Reshaping a nanobody against a DUF4148 protein

A helical surface that mixes small hydrophobic side chains with flexible polar ones poses an awkward problem: a binder must cover shallow nonpolar patches without burying charges or amides unpaired. The target here, a DUF4148 domain-containing protein from Burkholderiales, presented such a surface.

Target sequence: MGVGVAHAQGVATPGVDQRQINQERRIEQGVASGQLTPREAARMQRQQNRVAAAEADAKADGRVTATERARLHAMQDRNSRRIHRQKHDRQRVR

Starting nanobody (VHH): QVQLQESGGGLVQAGDSLRLSCTTSGSTFSDFLMGWFRQAPGEEREFGASILSDGITYYADSVKGRFTISRDNAKNTVYLQMNSLKAEDTAVYYCAANVLRRGGRFGLRFYWGQGTQVTVSS

Modelled complex:
Amino acid sequence: MGVGVAHAQGVATPGVDQRQINQERRIEQGVASGQLTPREAARMQRQQNRVAAAEADAKADGRVTATERARLHAMQDRNSRRIHRQKHDRQRVR
Amino acid sequence: QVQLQESGGGLVQAGDSLRLSCTTSGSTFSDFLMGWFRQAPGEEREFGASILSDGITYYADSVKGRFTISRDNAKNTVYLQMNSLKAEDTAVYYCAANVLRRGGRFGLRFYWGQGTQVTVSS
């Protein structure tokens, strides 16, 4: 084993983690301002939970592969576009 | 769990004022994003107003300038002062509490009251 810190860094996904936080803040602001309906926010929370579950699965064997990182990134890209569309829809309040 | 109880609804005339209250049962009211939504017959429930834990407020355009949301954390209560009421304000008004979490846990939850009827006659 490399140093225990290096192995822990080998399973770390700090970019994915920061993106999850950023997108959650965007959802929270959308709820507060009325840009997102409760129904829309619930759907986005489910999508965020799917990323969290996929991240946990990827980390379960003690490392995260390049393929797994790419999948997490793609899921987050789709979620980011969904959040943007819903918050900037001309019908912001239902 | 969080339970919400609205009060203060009733029948009023156009131009009148009315104050709604919503009391929460729960341990962390001061951390909640509180809001008022309304639902007219045959319509979807729509955003009216919200107030964050730090006191920042948001309003739907249709009520801005006429409605004021406020909170009293000591009483676990959020208020909606409704002035210059119009017939189109007729709806069931629902209190909402939203838990917003940070620090790596996203736990957005919506809690709803049973609703209170506001009827504005012309």
């Amino acid at each position: 084993m490399g140093v225990g810190v290096a192995h822990a860094q080998g399973v770390a996904t700090p970019g994915v983690d920061q993106r999850q936080i950023n997108q959650e803040r965007r959802i929270e602001q959308g709820v507060a301002s009325g840009q997102l309906t409760p129904r829309e926010a619930a759907r986005m929370q489910r999508q965020q939970n799917r990323v969290a579950a996929a991240e946990a699965d990827a980390k379960a064997d003690g490392r995260v592969t390049a393929t797994e990182r790419a999948r997490l990134h793609a899921m987050q890209d789709r979620n980011s576009r969904r959040i943007h569309r819903q918050k900037h829809d001309r019908q912001r309040v239902r | 769990q969080v339970q919400l109880q609205e009060s203060g609804g009733g029948l009023v005339q156009a131009g009148d004022s009315l104050r709604l209250s919503c009391t929460t049962s729960g341990s962390t009211f001061s951390d909640f994003l509180m809001g008022w939504f309304r639902q007219a017959p045959g319509e979807e429930r729509e955003f009216g107003a919200s107030i964050l834990s730090d006191g920042i407020t948001y309003y739907a355009d249709s009520v801005k300038g006429r409605f004021t949301i406020s909170r009293d954390n000591a009483k676990n209560t959020v208020y909606l002062q409704m002035n210059s009421l119009k017939a189109e304000d007729t709806a069931v008004y629902y209190c909402a509490a939203n838990v917003l979490r940070r620090g790596g846990r996203f736990g957005l939850r919506f809690y709803w009251g049973q609703g209170t009827q506001v009827t504005v006659s012309s």

All structures and binding effects were computed rather than measured. Numbering runs sequentially along each chain, without an antibody scheme.

In the starting model, the binder's CDR2 lay against target Ala32 and Ser33, its framework met target Pro38, and CDR3 reached target Glu24, Ile27 and Gln45. Each trial mutated the template, meaning the best design so far, and was compared with it.

1. When F106H/L108H was modeled, the complex was greatly destabilized. Binder Phe106 had rested against target Glu24, Ile27, Gln45 and Gln48, while binder Leu108 made a backbone hydrogen bond to that Gln45. Polar histidines may have replaced these hydrophobic side chains poorly, but no reliable pose emerged to show how.

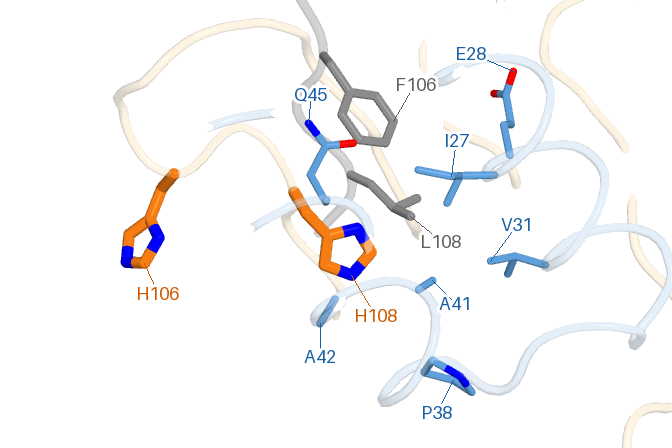
F106H/L108H near target Ile27, Ala41 and Gln45, with old side chains gray, new ones orange and target residues blue. Only one of the repeated predictions is pictured each time, with dashes for its possible hydrogen bonds; the description keeps to bonds found in a majority of the models.

2. With S50R/R101E/L108F/F110P, predicted binding weakened. Binder Ser50 had hydrogen-bonded to the target's Ala32 backbone, and binder Phe110 had covered target Val31, Pro38 and Ala41. The variant's placement was uncertain, leaving crowding by arginine and loss of the ring at 110 as possible causes.

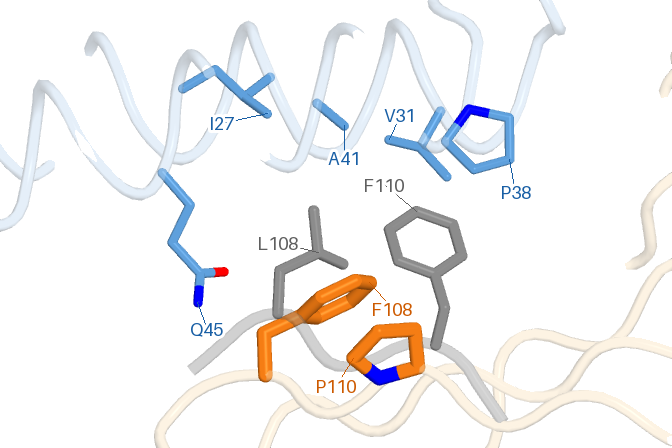
L108F and F110P, laid onto the template's pose, near target Val31, Pro38 and Ala41.

3. The predicted outcome of L100F/F110Y was a more stable complex. Binder Phe100 kept leucine's contact with target Glu28 and added target Val31, suggesting that the ring covered more nonpolar surface. Binder Tyr110 retained target Val31 and Pro38 but not Ala41, and binder Phe106 lost target Gln48. Both mutations entered the template, their separate contributions unknown.

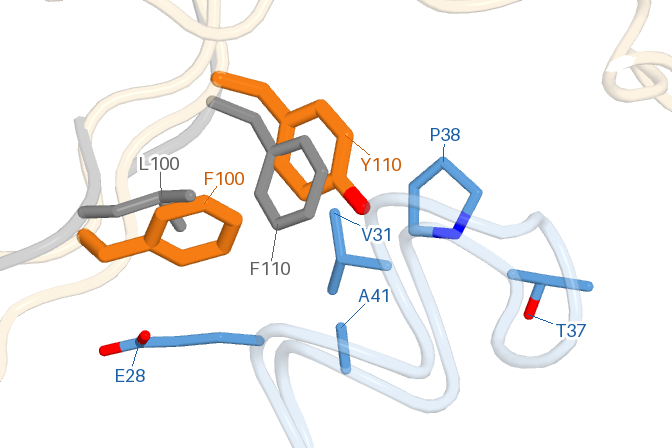
L100F/F110Y beside target Glu28, Val31 and Pro38.

4. When Y58D/L108I was modeled, the complex was strongly destabilized and had no dependable pose. Binder Tyr58 had covered target Ala32 and Ser33, a job for which a short, charged aspartate seemed ill suited. Isoleucine's branching may also have disturbed binder position 108 beside target Ala41 and Gln45.

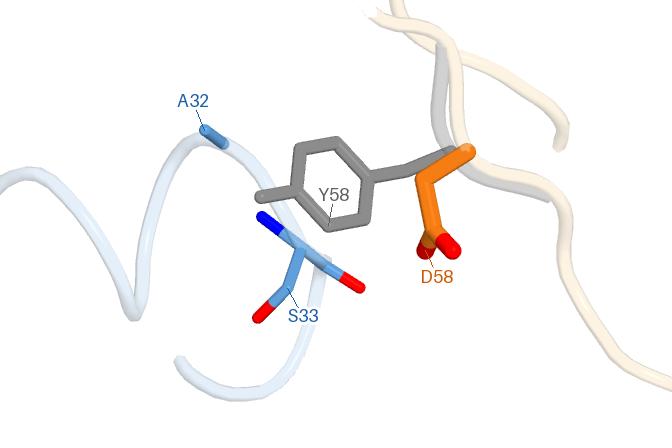
Y58D, laid onto the template's pose, beside target Ala32 and Ser33.

5. With G104P/R105Y, predicted binding improved. Neither original residue had touched the target steadily. Binder Tyr105 now lay against target Asn49, Ala52 and Ala53, where small alanines plausibly left room for a ring. Binder Pro104 only grazed that Ala52 but may have stiffened the loop. Binder Arg102 gained a salt bridge to target Glu28, though near the like charge of target Arg25. Both mutations were carried forward.

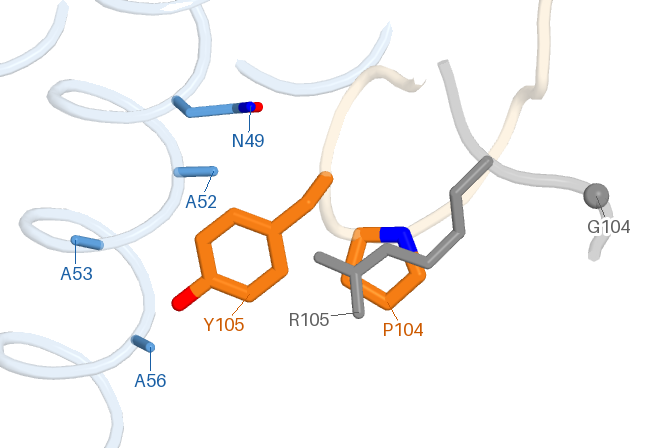
G104P/R105Y near target Asn49, Ala52 and Ala53, with the old binder laid onto the new pose.

6. The computed outcome of L33T/Y105F was a less stable complex. Binder Thr33 lost leucine's contacts with target Val31 and Ala32, whereas binder Phe105 kept tyrosine's packing partners. This pointed toward position 33, although a cost from removing the tyrosine hydroxyl could not be excluded.

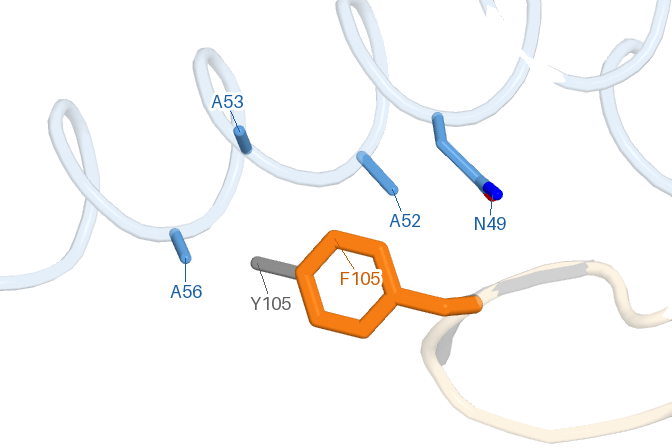
Y105F beside target Asn49, Ala52 and Ala53.

7. When Y105I/F106L was modeled, the complex became far less stable. Binder Tyr105 had covered the target's Ala52 patch, and binder Phe106 had spanned two target helices, around Ile27 and Gln45. The variant could not be placed confidently, perhaps because branched side chains could not reproduce those broad, flat contacts.

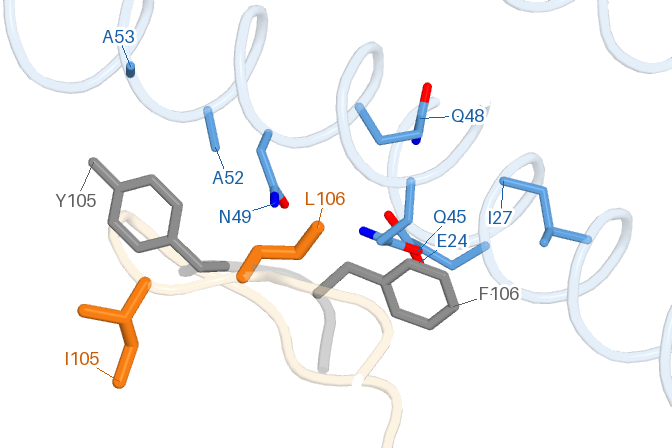
Y105I/F106L near target Ile27, Gln45, Asn49 and Ala52.

8. With L33P/P104E, predicted binding weakened sharply, and no trustworthy pose remained. Proline removed the binder leucine that had met target Val31 and Ala32, and may have distorted CDR1. Glutamate meanwhile replaced a rigid residue near target Ala52 with a flexible, charged one.

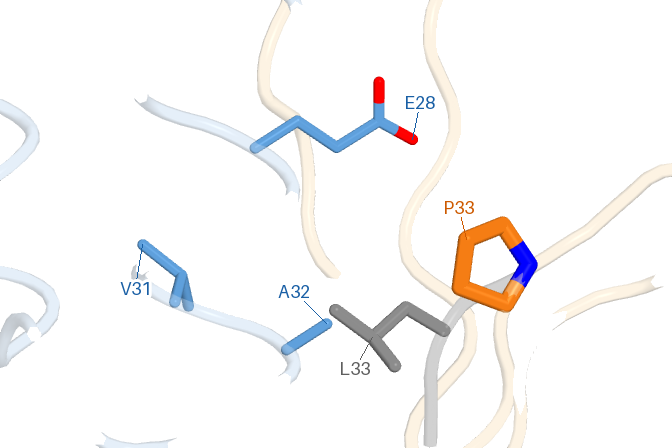
L33P near target Glu28, Val31 and Ala32.

9. The predicted outcome of Y58T/F100R was a much less stable complex. The binder gave up one ring on target Ala32 and Ser33 and another on target Glu28 and Val31. Arginine could in principle pair with that glutamate, but no convincing pose supported the idea.

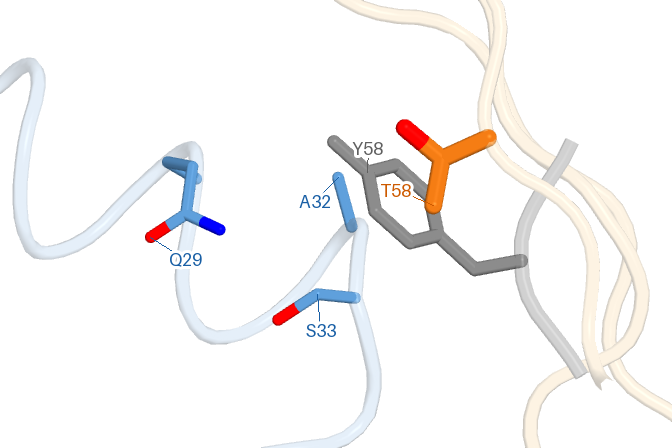
Y58T near target Gln29, Ala32 and Ser33.

10. When S50H/Y105W was modeled, the complex was severely destabilized, its geometry unresolved. Histidine may have been too large to inherit binder Ser50's hydrogen bond to the target's Ala32 backbone. Equally, tryptophan may have fitted poorly where tyrosine had met target Asn49, Ala52 and Ala53.

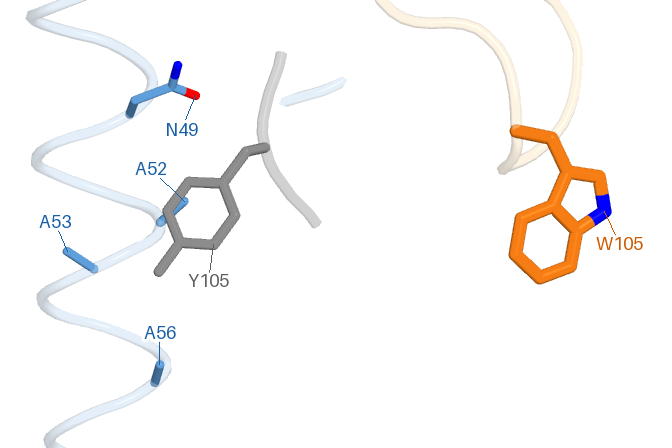
Y105W, laid onto the template's pose, near target Asn49, Ala52 and Ala53.

11. With L52Y/I56T/R102Q/G107V, predicted binding improved. Binder Leu52 had only brushed target Ala32; tyrosine packed against it and hydrogen-bonded to target Glu28. Binder Gln102 gave up arginine's salt bridge to that glutamate but escaped the like charge of target Arg25, resting on target Ile21 and hydrogen-bonding to its backbone. These changes seemed the likeliest contributors, since binder position 56 still made no steady contact and 107 still only skimmed target Gln45. All four mutations entered the template.

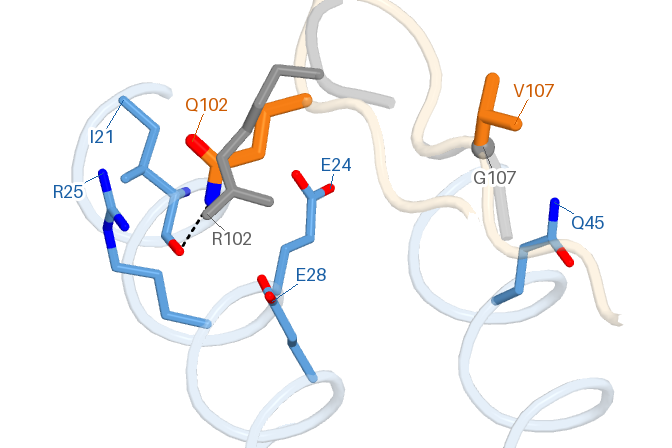
R102Q and G107V near target Ile21, Arg25, Glu28 and Gln45.

12. The modeled outcome of Y105S/L108Y was a destabilized complex. Binder Ser105 lost tyrosine's contacts, the pose shifted, and binder Gln102 left target Ile21. Binder Tyr108 lay against target Pro38, Ala41 and Ala42, but this packing apparently did not compensate.

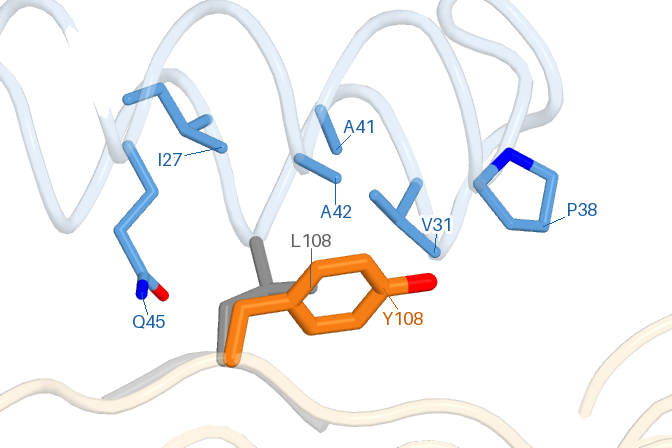
L108Y beside target Pro38, Ala41, Ala42 and Gln45.

13. When Y105R/Y110R was modeled, the complex was greatly destabilized. Binder Arg105 found no steady partner, and binder Arg110 kept target Pro38 but lost Val31. The binder's Phe37 also left that proline. Flexible, charged side chains seemed poor substitutes for rings on these largely nonpolar patches.

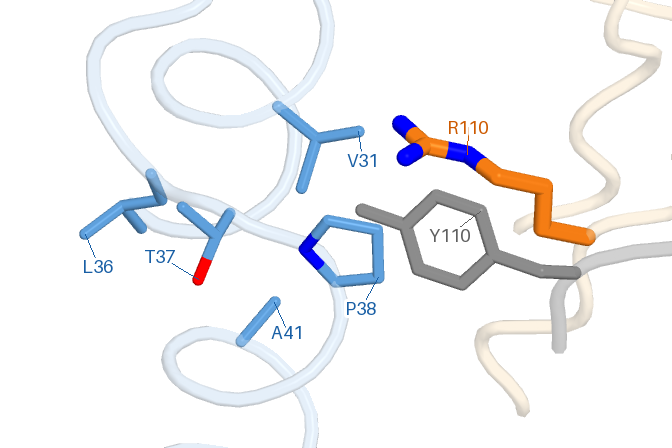
Y110R near target Val31, Pro38 and Ala41.

14. With N98F/F100Y/Y105N/F106G, predicted binding fell steeply. Binder Phe98 packed against target Val31 and Pro38, and binder Tyr100 reached target Glu24, Ile27 and Gln45. However, binder Gly106 surrendered the packing on those same three residues, and binder Asn105 merely grazed target Asn49. New contacts apparently could not replace the two lost rings.

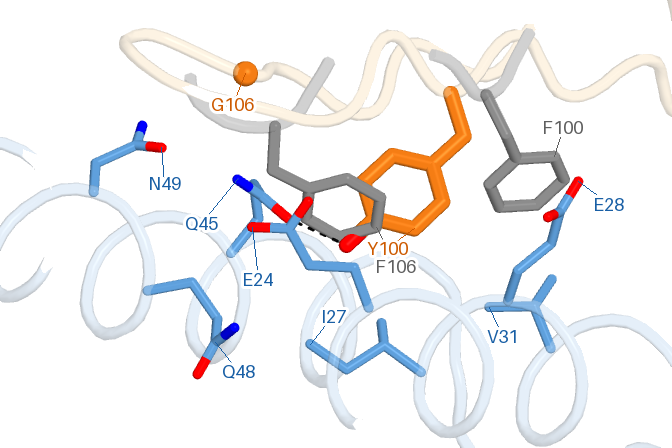
F100Y and F106G near target Glu24, Ile27, Glu28 and Gln45.

15. The computed outcome of Y52F/F100L/V107L/L108R was a far less stable complex. The binder lost the hydroxyl bonded to target Glu28 and a ring on target Val31, and gained a charge where leucine had met target Ala41. Without a reliable pose, the cause remained open.

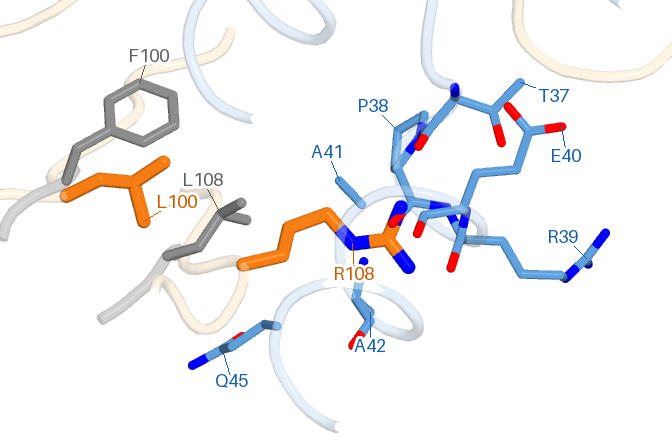
F100L and L108R, laid onto the template's pose, with target Pro38, Arg39, Ala41 and Gln45.

16. When Y58D/Y105I was modeled, the complex was strongly destabilized. Binder Asp58 kept target Ser33 but lost Ala32, and binder Ile105 made no lasting contact. Hydrogen bonds to target Glu28 and Ile21 also disappeared, suggesting that the rings had helped position other parts of the binder.

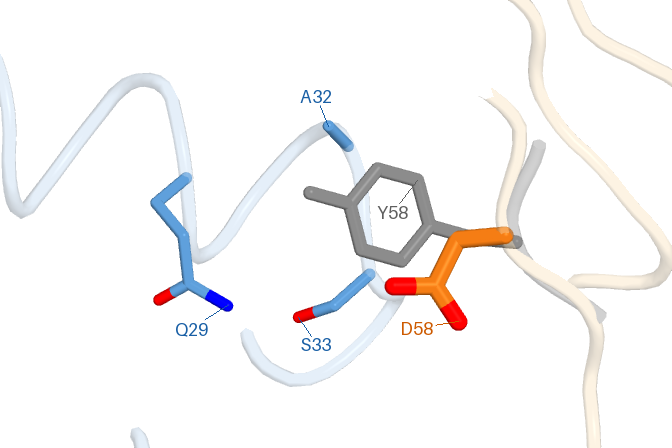
Y58D beside target Gln29, Ala32 and Ser33.

17. With Y52W/P104E, predicted binding weakened. Binder Trp52 stayed on target Ala32 but lacked tyrosine's hydrogen bond to target Glu28. Binder Glu104 had no steady partner, and its neighbors Gln102 and Tyr105 lost target Ile21 and Asn49, respectively, possibly because the loop loosened without proline.

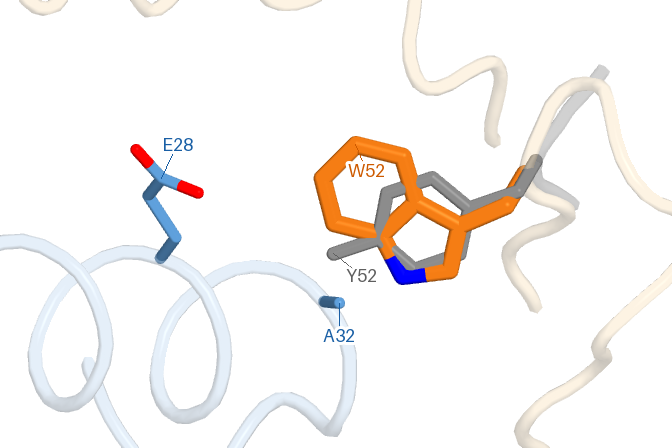
Y52W beside target Glu28 and Ala32.

The best design came from trial 11 and carried L52Y/I56T/L100F/R102Q/G104P/R105Y/G107V/F110Y. It was predicted to bind far better than the starting nanobody, with a confidently modeled interface.

Final sequence: QVQLQESGGGLVQAGDSLRLSCTTSGSTFSDFLMGWFRQAPGEEREFGASIYSDGTTYYADSVKGRFTISRDNAKNTVYLQMNSLKAEDTAVYYCAANVFRQGPYFVLRYYWGQGTQVTVSS

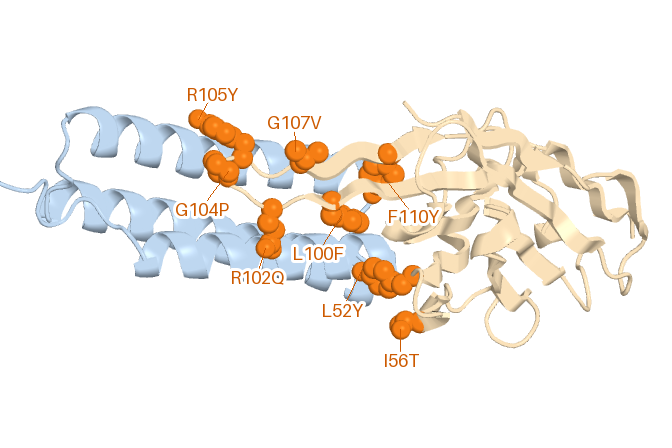
The whole final complex, with the target pale blue, the binder pale orange and side chains that differ from the start as orange spheres.

Overall, the predictions favored aromatic rings over the target's small nonpolar patches: binder Tyr58 on target Ala32, Phe100 and Tyr110 around target Val31, Tyr105 on target Ala52 and Ala53, and Phe106 between target Ile27 and Gln45. The binder's Leu33, Leu108 and framework rings Phe37, Phe47 and Trp112 completed the packing, while its Glu44 formed a salt bridge with target Arg39.

They also favored neutral hydrogen-bonding side chains: binder Ser50 and Gln102 for the target backbone, and Tyr52 for target Glu28. Although mutations were never tested singly, the predictions argued against replacing the interface rings with small, aliphatic or charged residues, enlarging binder Ser50, exchanging Pro104 for glutamate, or assuming that tryptophan would improve on tyrosine.